The starting design is an 81-residue helical minibinder that lays its second helix across ADP-Ribosylation Factor like protein 2b from Giardia.

Target sequence: MGFLSVLRAIKASENEARVLVVGLDCSGKTTIVSSLLGKPLTEIAPTLGFKISTWRPQNTSMAVALWDVGGQQTIRTYWRNYFSSTDALIWVVDSTDRRRMDTCRKALSEVLHAERLQGCPVMILCNKQDIPSALSVEEISAAITLDALCSNRKWAVLPCSAMSRQGLDEAFSWLLSELLIDSGNAREDDNLETAIW

Starting design: SNEEKEAFDEVEELIKQDDRSHAIYELEFFYMMYLQARAEGDEEGLEEAQREMLKILEAFLKEKGKDVSLAEKALKWLFSQ

A model of the two together, with the target as the first chain:
């Protein structure tokens, strides 16, 4: 048995959902994860590569691995090939960043077209809603054309503020309910032999 | 060498006993990257995967209160396979 088989066997024994947290730089991805987990927000550093944090919701046996994705282009090229079992995607939008909404739409479209993410639920978090100049969820949805981009999967768009924690409990409750539905539908057709090296 | 294999065996056993570390997910990712880069002749990807695996194992061993020099020895054996 090779070392890769050992790593995979250990992972398979954990009841843990895998969730990617992505979005444009400075959107607050790492701040959202830290706020959800109750960590100090004054210690946020730029993410090099990617960082995994475990969220253990009360009253469930499910653990959620939040994959806060960053890193060099070379690393990203390889990670897309190996995360075909991603259970959900969180896209974080800076609600105050009016100038980059078209960039956000294009980047989100590129991510959602990744073959390995087909069919996974997506949660759009409109972050920084504590700031008066923030665009509303409705304005962001229109600017990014979320109805068109997400129409072929389970999705939600929700307001939040990582700094005040507003909206995070409600948003992550939606995510948890989607993950529990998928867990109950465990796909035996997820063929481990097709996870090619 | 026997010393490198012994280091690998100790590291592997520590990994098998782990119940809360994210090192397992990160190691799988970079080991897959290493294998693919080696097969494709991607020297930059190979070196980056090796560096990241070393960093992950050193942090893991430090968290477990073990001698971090085991990481380099264990990886030397692994990469020679």
């Amino acid at each position: 048995m090779g070392f890769l088989s050992v790593l995979r066997a250990i992972k398979a024994s954990e009841n843990e959902a895998r969730v990617l947290v992505v979005g444009l730089d400075c959107s607050g991805k790492t701040t959202i994860v830290s706020s959800l987990l109750g960590k100090p927000l004054t210690e946020i550093a730029p993410t090099l590569g990617f960082k995994i944090s475990t969220w253990r919701p009360q009253n469930t046996s499910m653990a959620v691995a939040l994959w806060d994705v960053g890193g060099q282009q070379t690393i990203r090229t390889y990670w897309r090939n190996y995360f075909s079992s991603t259970d959900a995607l969180i896209w974080v939008v800076d609600s105050t960043d009016r100038r980059r909404m078209d960039t956000c739409r294009k980047a989100l479209s590129e991510v959602l077209h990744a073959e390995r993410l087909q069919g996974c639920p997506v949660m759009i978090l409109c972050n920084k809603q504590d700031i008066p100049s923030a665009l509303s969820v409705e304005e962001i949805s229109a600017a990014i054309t979320l109805d068109a981009l997400c129409s072929n999967r389970k999705w939600a768009v929700l307001p939040c503020s990582a700094m005040s924690r507003q909206g995070l409990d409600e948003a992550f409750s939606w995510l948890l309910s989607e993950l529990l539905i998928d867990s109950g539908n465990a796909r035996e057709d997820d063929n481990l032999e097709t996870a090619i090296w | 060498s026997n010393e490198e294999k012994e280091a690998f065996d100790e590291v592997e056993e520590l990994i098998k006993q782990d119940d809360r570390s994210h090192a397992i997910y990160e190691l799988e990712f970079f080991y897959m990257m290493y294998l693919q880069a080696r097969a494709e002749g991607d020297e930059e990807g190979l070196e980056e995967a090796q560096r990241e695996m070393l960093k992950i194992l050193e942090a893991f061993l430090k968290e477990k209160g073990k001698d971090v020099s085991l990481a380099e020895k264990a990886l030397k054996w692994l990469f020679s396979q």

The binder's F8, E12, I15 and Y31 gather around the target's N-terminal helix at F3, L4 and V6. Binder H22, Y25 and F30 cover the target strands bearing F50, I52 and W67, while binder M32, M33 and Q36 reach the target helix carrying Y78 and Y82. All structures here are predicted, and each mutation's effect is inferred from the modelled interface rather than measured. Each variant is built on and compared with the best design so far, called the reference.

E26D+E40D is computed to be unfavorable. In the reference, binder E26 rests against target F50 and I52, while binder E40 only grazes target Y78. Aspartate keeps the charge but is one methylene shorter, so lost reach at position 26 is a plausible cause. The variant cannot be placed reliably, however, and its contacts are unknown.

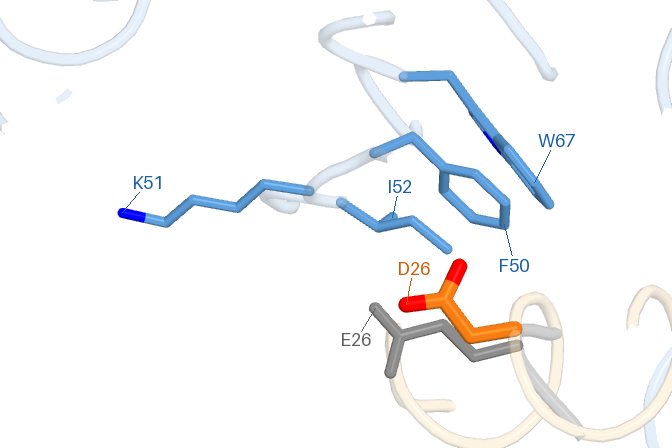
E26D laid onto the reference pose, with the old side chain in gray, the new one in orange, and target F50, K51, I52 and W67 in blue. In every panel, a dashed line is a polar contact in that particular model; the discussion ignores those that don't recur across predictions.

E12I+I15L is predicted to boost binding greatly. In helix 1, E12 touched target V6, and isoleucine now covers both V6 and F3. Position 15 leaves target F3 and only brushes L7 and I10. Replacing a carboxylate with hydrocarbon beside this greasy target helix probably helps, though the two mutations cannot be separated. This variant becomes the reference.

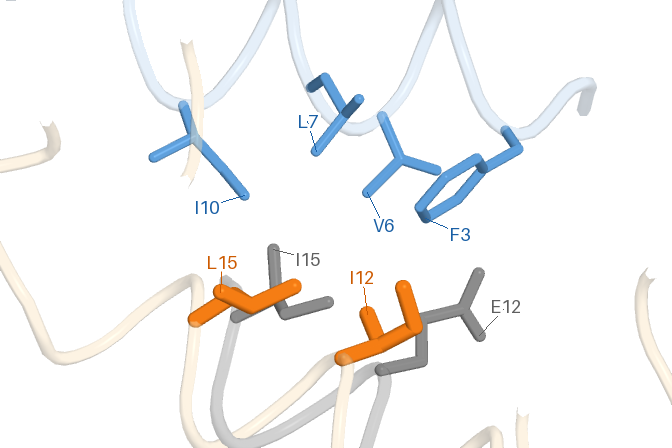
E12I+I15L beside target F3, V6, L7 and I10.

With L35V+E52W, binding is predicted to diminish. Valine in helix 2 gives up a faint contact with target L4, while tryptophan in helix 3 settles against target L48, which glutamate hardly reached. Elsewhere, hydrogen bonds from binder R20 to target R56 and from binder Y25 to target E14 disappear. The added packing apparently does not repay the losses.

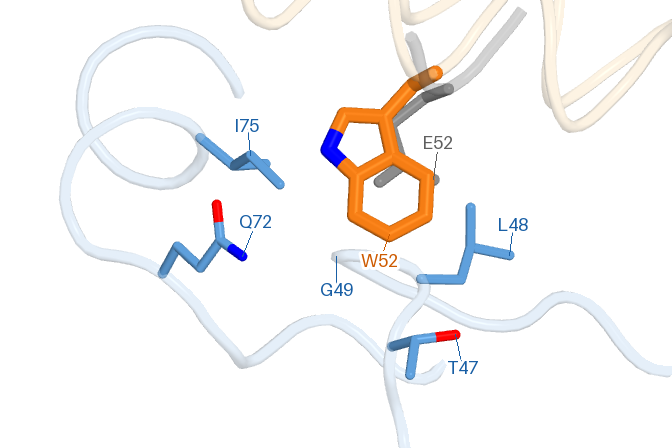
E52W near target T47, L48, Q72 and I75.

I24V+Y25K, in helix 2, is computed to be unfavorable. Valine still meets target L7 and I10 but no longer K11. Binder Y25 lay against target K11, E16 and A65 and hydrogen-bonded to E14; lysine instead touches target I52 and forms a salt bridge with E16. That charge pair may be a poor substitute for a broad ring, although the smaller residue at 24 could also contribute.

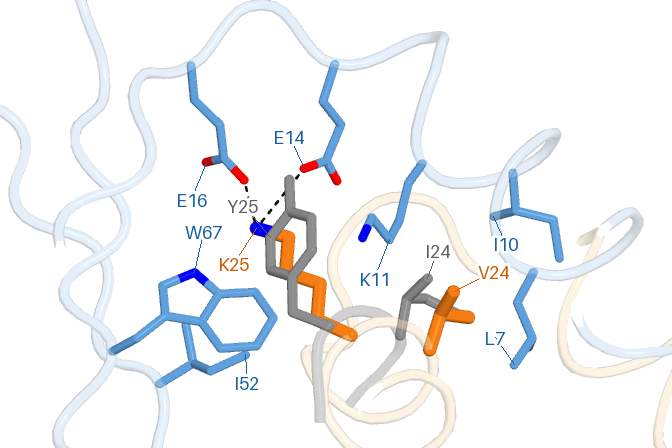
I24V+Y25K among target L7, I10, K11, E16 and I52.

For L15I+Y31E, predicted binding diminishes sharply. Position 15 simply regains its starting residue, whereas Y31E removes a ring that sat on target F3 and L4. Putting a charge against those hydrophobic side chains seems the likelier problem, but the variant has no dependable pose in which to check this.

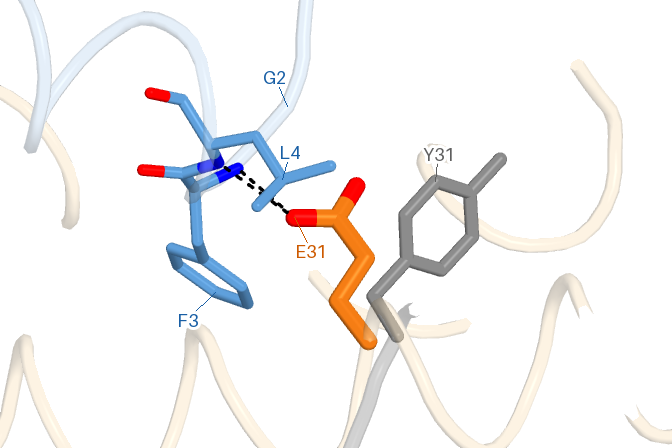
Y31E next to target G2, F3 and L4.

L27V+M32P is computed to be strongly unfavorable. Binder L27 skimmed target L7, and binder M32 bridged target L4 and Y82; the variant's placement is too uncertain to assign new contacts. Proline lacks the amide hydrogen a helix needs, and valine is a poorer helix former than leucine, so the pair may distort helix 2 as well as remove packing.

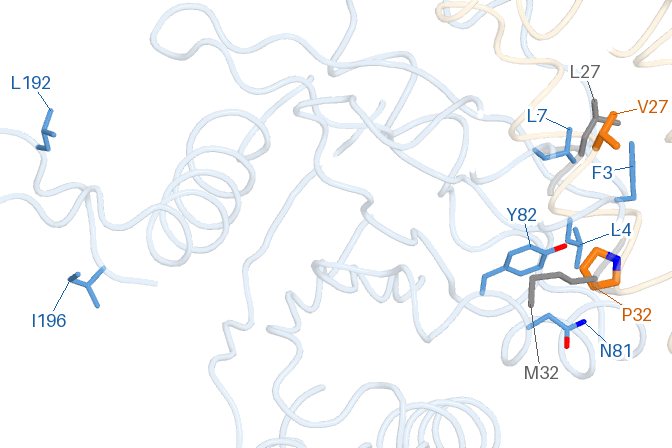
L27V+M32P with target L4, L7, N81 and Y82.

The pair Y25H+M53L is predicted to diminish binding. Histidine stays on target K11 and E16, trades A65 for I52 and W67, and moves the hydrogen bond from E14 to E16. In helix 3, leucine loses methionine's marginal contact with target F3, and binder R20 also releases its hydrogen bond to target R56. Histidine remains well engaged, so the contacts offer no clear explanation.

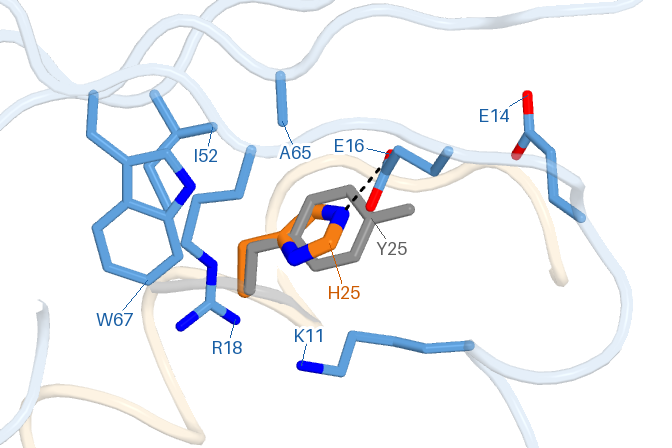
Y25H surrounded by target K11, E14, E16, I52 and W67.

Combining mutations as R20D+Y25S is computed to be unfavorable. Aspartate, in the loop before helix 2, loses the backbone hydrogen bond to target R56 and scarcely touches it, despite their opposite charges. Serine makes only glancing contacts where tyrosine leaned on target K11 and E16. It probably leaves that site underfilled, though the loop change may share the cost.

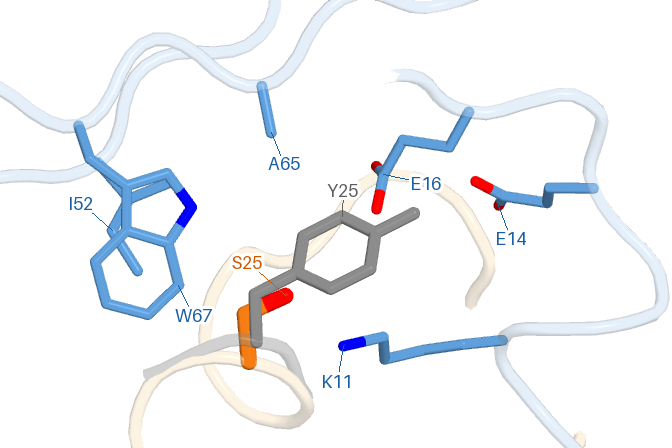
Y25S facing target K11, E16, I52 and W67.

Binding is predicted to diminish with E26Q+Q36V. Glutamine at 26 retains only a light touch on target I52, along with T47, while valine at 36 sits on target Y78 as its predecessor did. Binder E28 also loses its salt bridge to target K11. Looser contacts or valine's low helix propensity could be responsible.

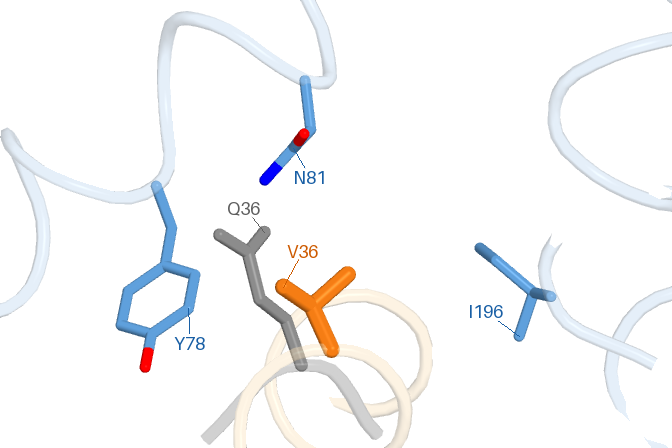
Q36V beside target Y78, N81 and I196.

F29Y+A39Q is computed to be unfavorable. Binder F29 nestles among the target aromatics F50, W67, Y78, W79 and Y82. Tyrosine keeps most of them and adds a backbone hydrogen bond to target Y82, but loses Y78. Position 39 has no consistent target contact with either residue. I suspect the hydroxyl suits this largely nonpolar pocket poorly, although an indirect effect of A39Q remains possible.

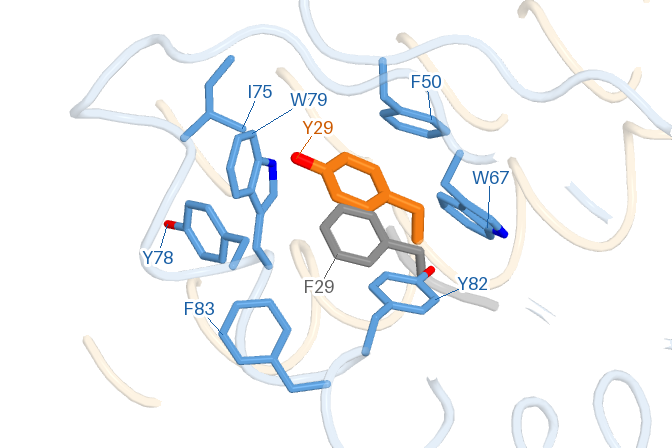
F29Y among target F50, W67, Y78, W79 and Y82.

F8L+E52K is computed to be roughly neutral. Leucine covers target F3 as phenylalanine did. Lysine, where glutamate hardly met the target, lies along target T47 and L48 and hydrogen-bonds to the T47 backbone. Losses elsewhere, including binder E26's contact with target I52, may offset this gain. Neither mutation is carried forward.

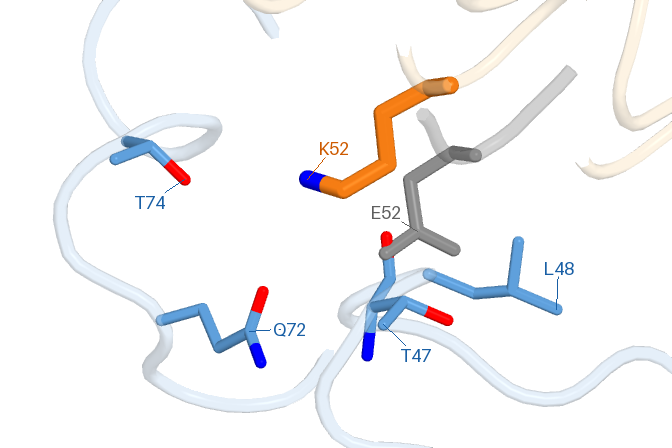
E52K near target T47, L48, Q72 and T74.

On its own, Q36E is predicted to diminish binding. Glutamine rested on target Y78, whereas glutamate hydrogen-bonds to target N81, and binder Y25 loses its bond to target E14. Since the two side chains are nearly the same size, the negative charge is the likely liability, perhaps because it is costlier to shield from water.

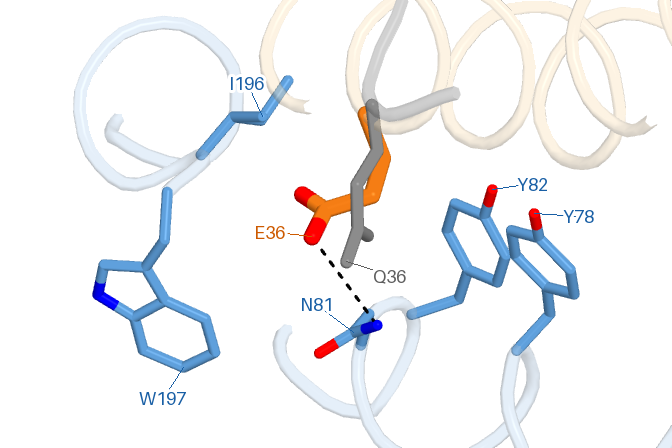
Q36E alongside target Y78, N81 and Y82.

D19P+E48D is computed to be favorable. Binder D19 only grazed target E14 and R56; proline sits against E14 and makes a backbone hydrogen bond to target K11. Its neighbors engage too, R20 forming a salt bridge with target E14 and S21 a backbone hydrogen bond with target K11. Meanwhile, shortening residue 48 removes its contacts with target L48 and I75. Proline may hold the loop in a useful shape, though its effect is not isolated. Both mutations enter the reference.

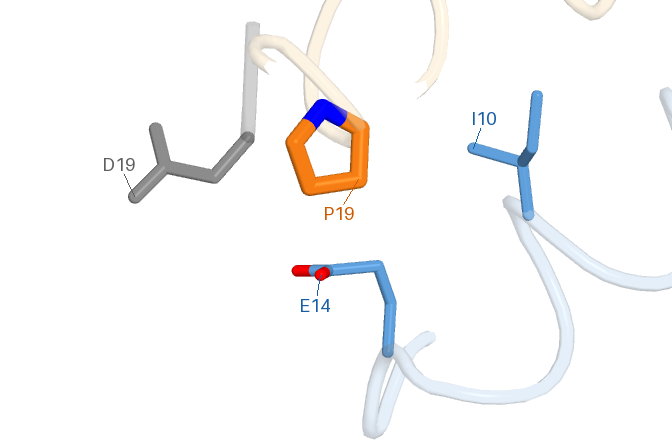
D19P beside target I10 and E14.

G45E is predicted to boost binding. Glycine in helix 3 hardly reached target Y78, and glutamate supplies a side chain that lies against the ring, although binder D42 loses its hydrogen bond to that tyrosine. Added packing and a steadier helix without glycine are both reasonable explanations. The reference takes on this mutation.

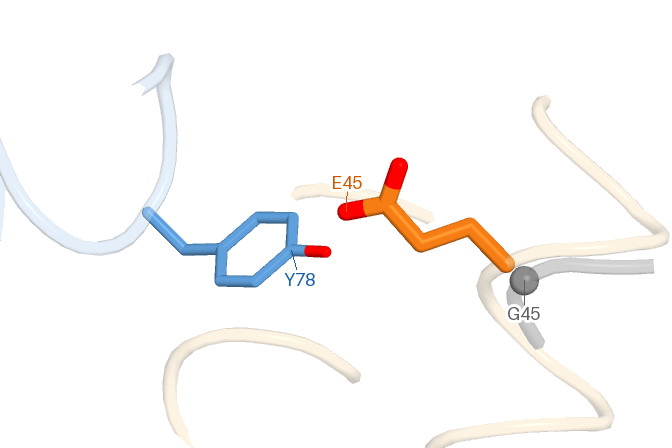
G45E next to target Y78.

The mutation E28Y is computed to be unfavorable. In the middle of helix 2, glutamate touched target L4 and Y82 and formed salt bridges with R8 and R18. Tyrosine contacts target L4, L7, R8 and W197 and hydrogen-bonds to R8, but a neutral ring cannot balance the arginines, which probably explains the result. Binder Q36 also loses a hydrogen bond to target N81.

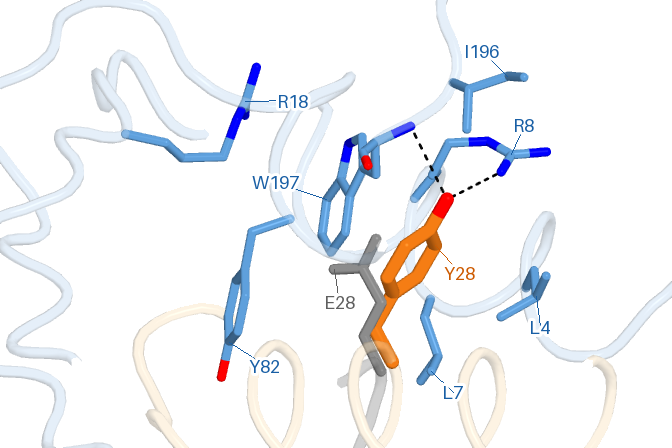
E28Y among target L4, L7, R8, R18 and W197.

The best design overall is E12I+I15L+D19P+G45E+E48D, which has a confidently modelled interface and is predicted to bind far better than the start.

Final sequence: SNEEKEAFDEVIELLKQDPRSHAIYELEFFYMMYLQARAEGDEEELEDAQREMLKILEAFLKEKGKDVSLAEKALKWLFSQ

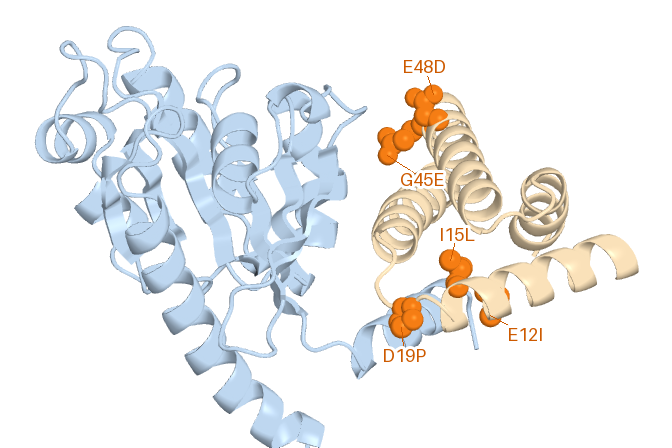
The final complex, with the target in pale blue, the binder in pale orange and the mutated side chains as orange spheres.

The predictions favor a binder that wraps the target's N-terminal helix in hydrophobic side chains: isoleucine at 12 and 24, tyrosine at 31, and phenylalanine or apparently leucine at 8. Binder helix 2 carries most of the interface, with H22 hydrogen-bonding to the target strand at I52 and T54, Y25 spanning target K11, E16 and W67, F29 filling the aromatic pocket, and M32 bridging target L4 and Y82. The single mutations give the clearest preferences: glutamate at 28 opposite target R8 and R18, neutral glutamine at 36, and glutamate rather than glycine at 45 against target Y78. Proline at 19 in the loop also appears to help.

The changes to avoid are removing the charge at 28 or adding a negative one at 36 and, judging from paired mutations, replacing tyrosine at 25 with smaller or nonaromatic residues, altering E26, adding a hydroxyl at 29, placing an acid at 31, or putting proline within helix 2. A new hydrogen bond or salt bridge does not ensure better predicted binding, particularly when existing packing is lost with it.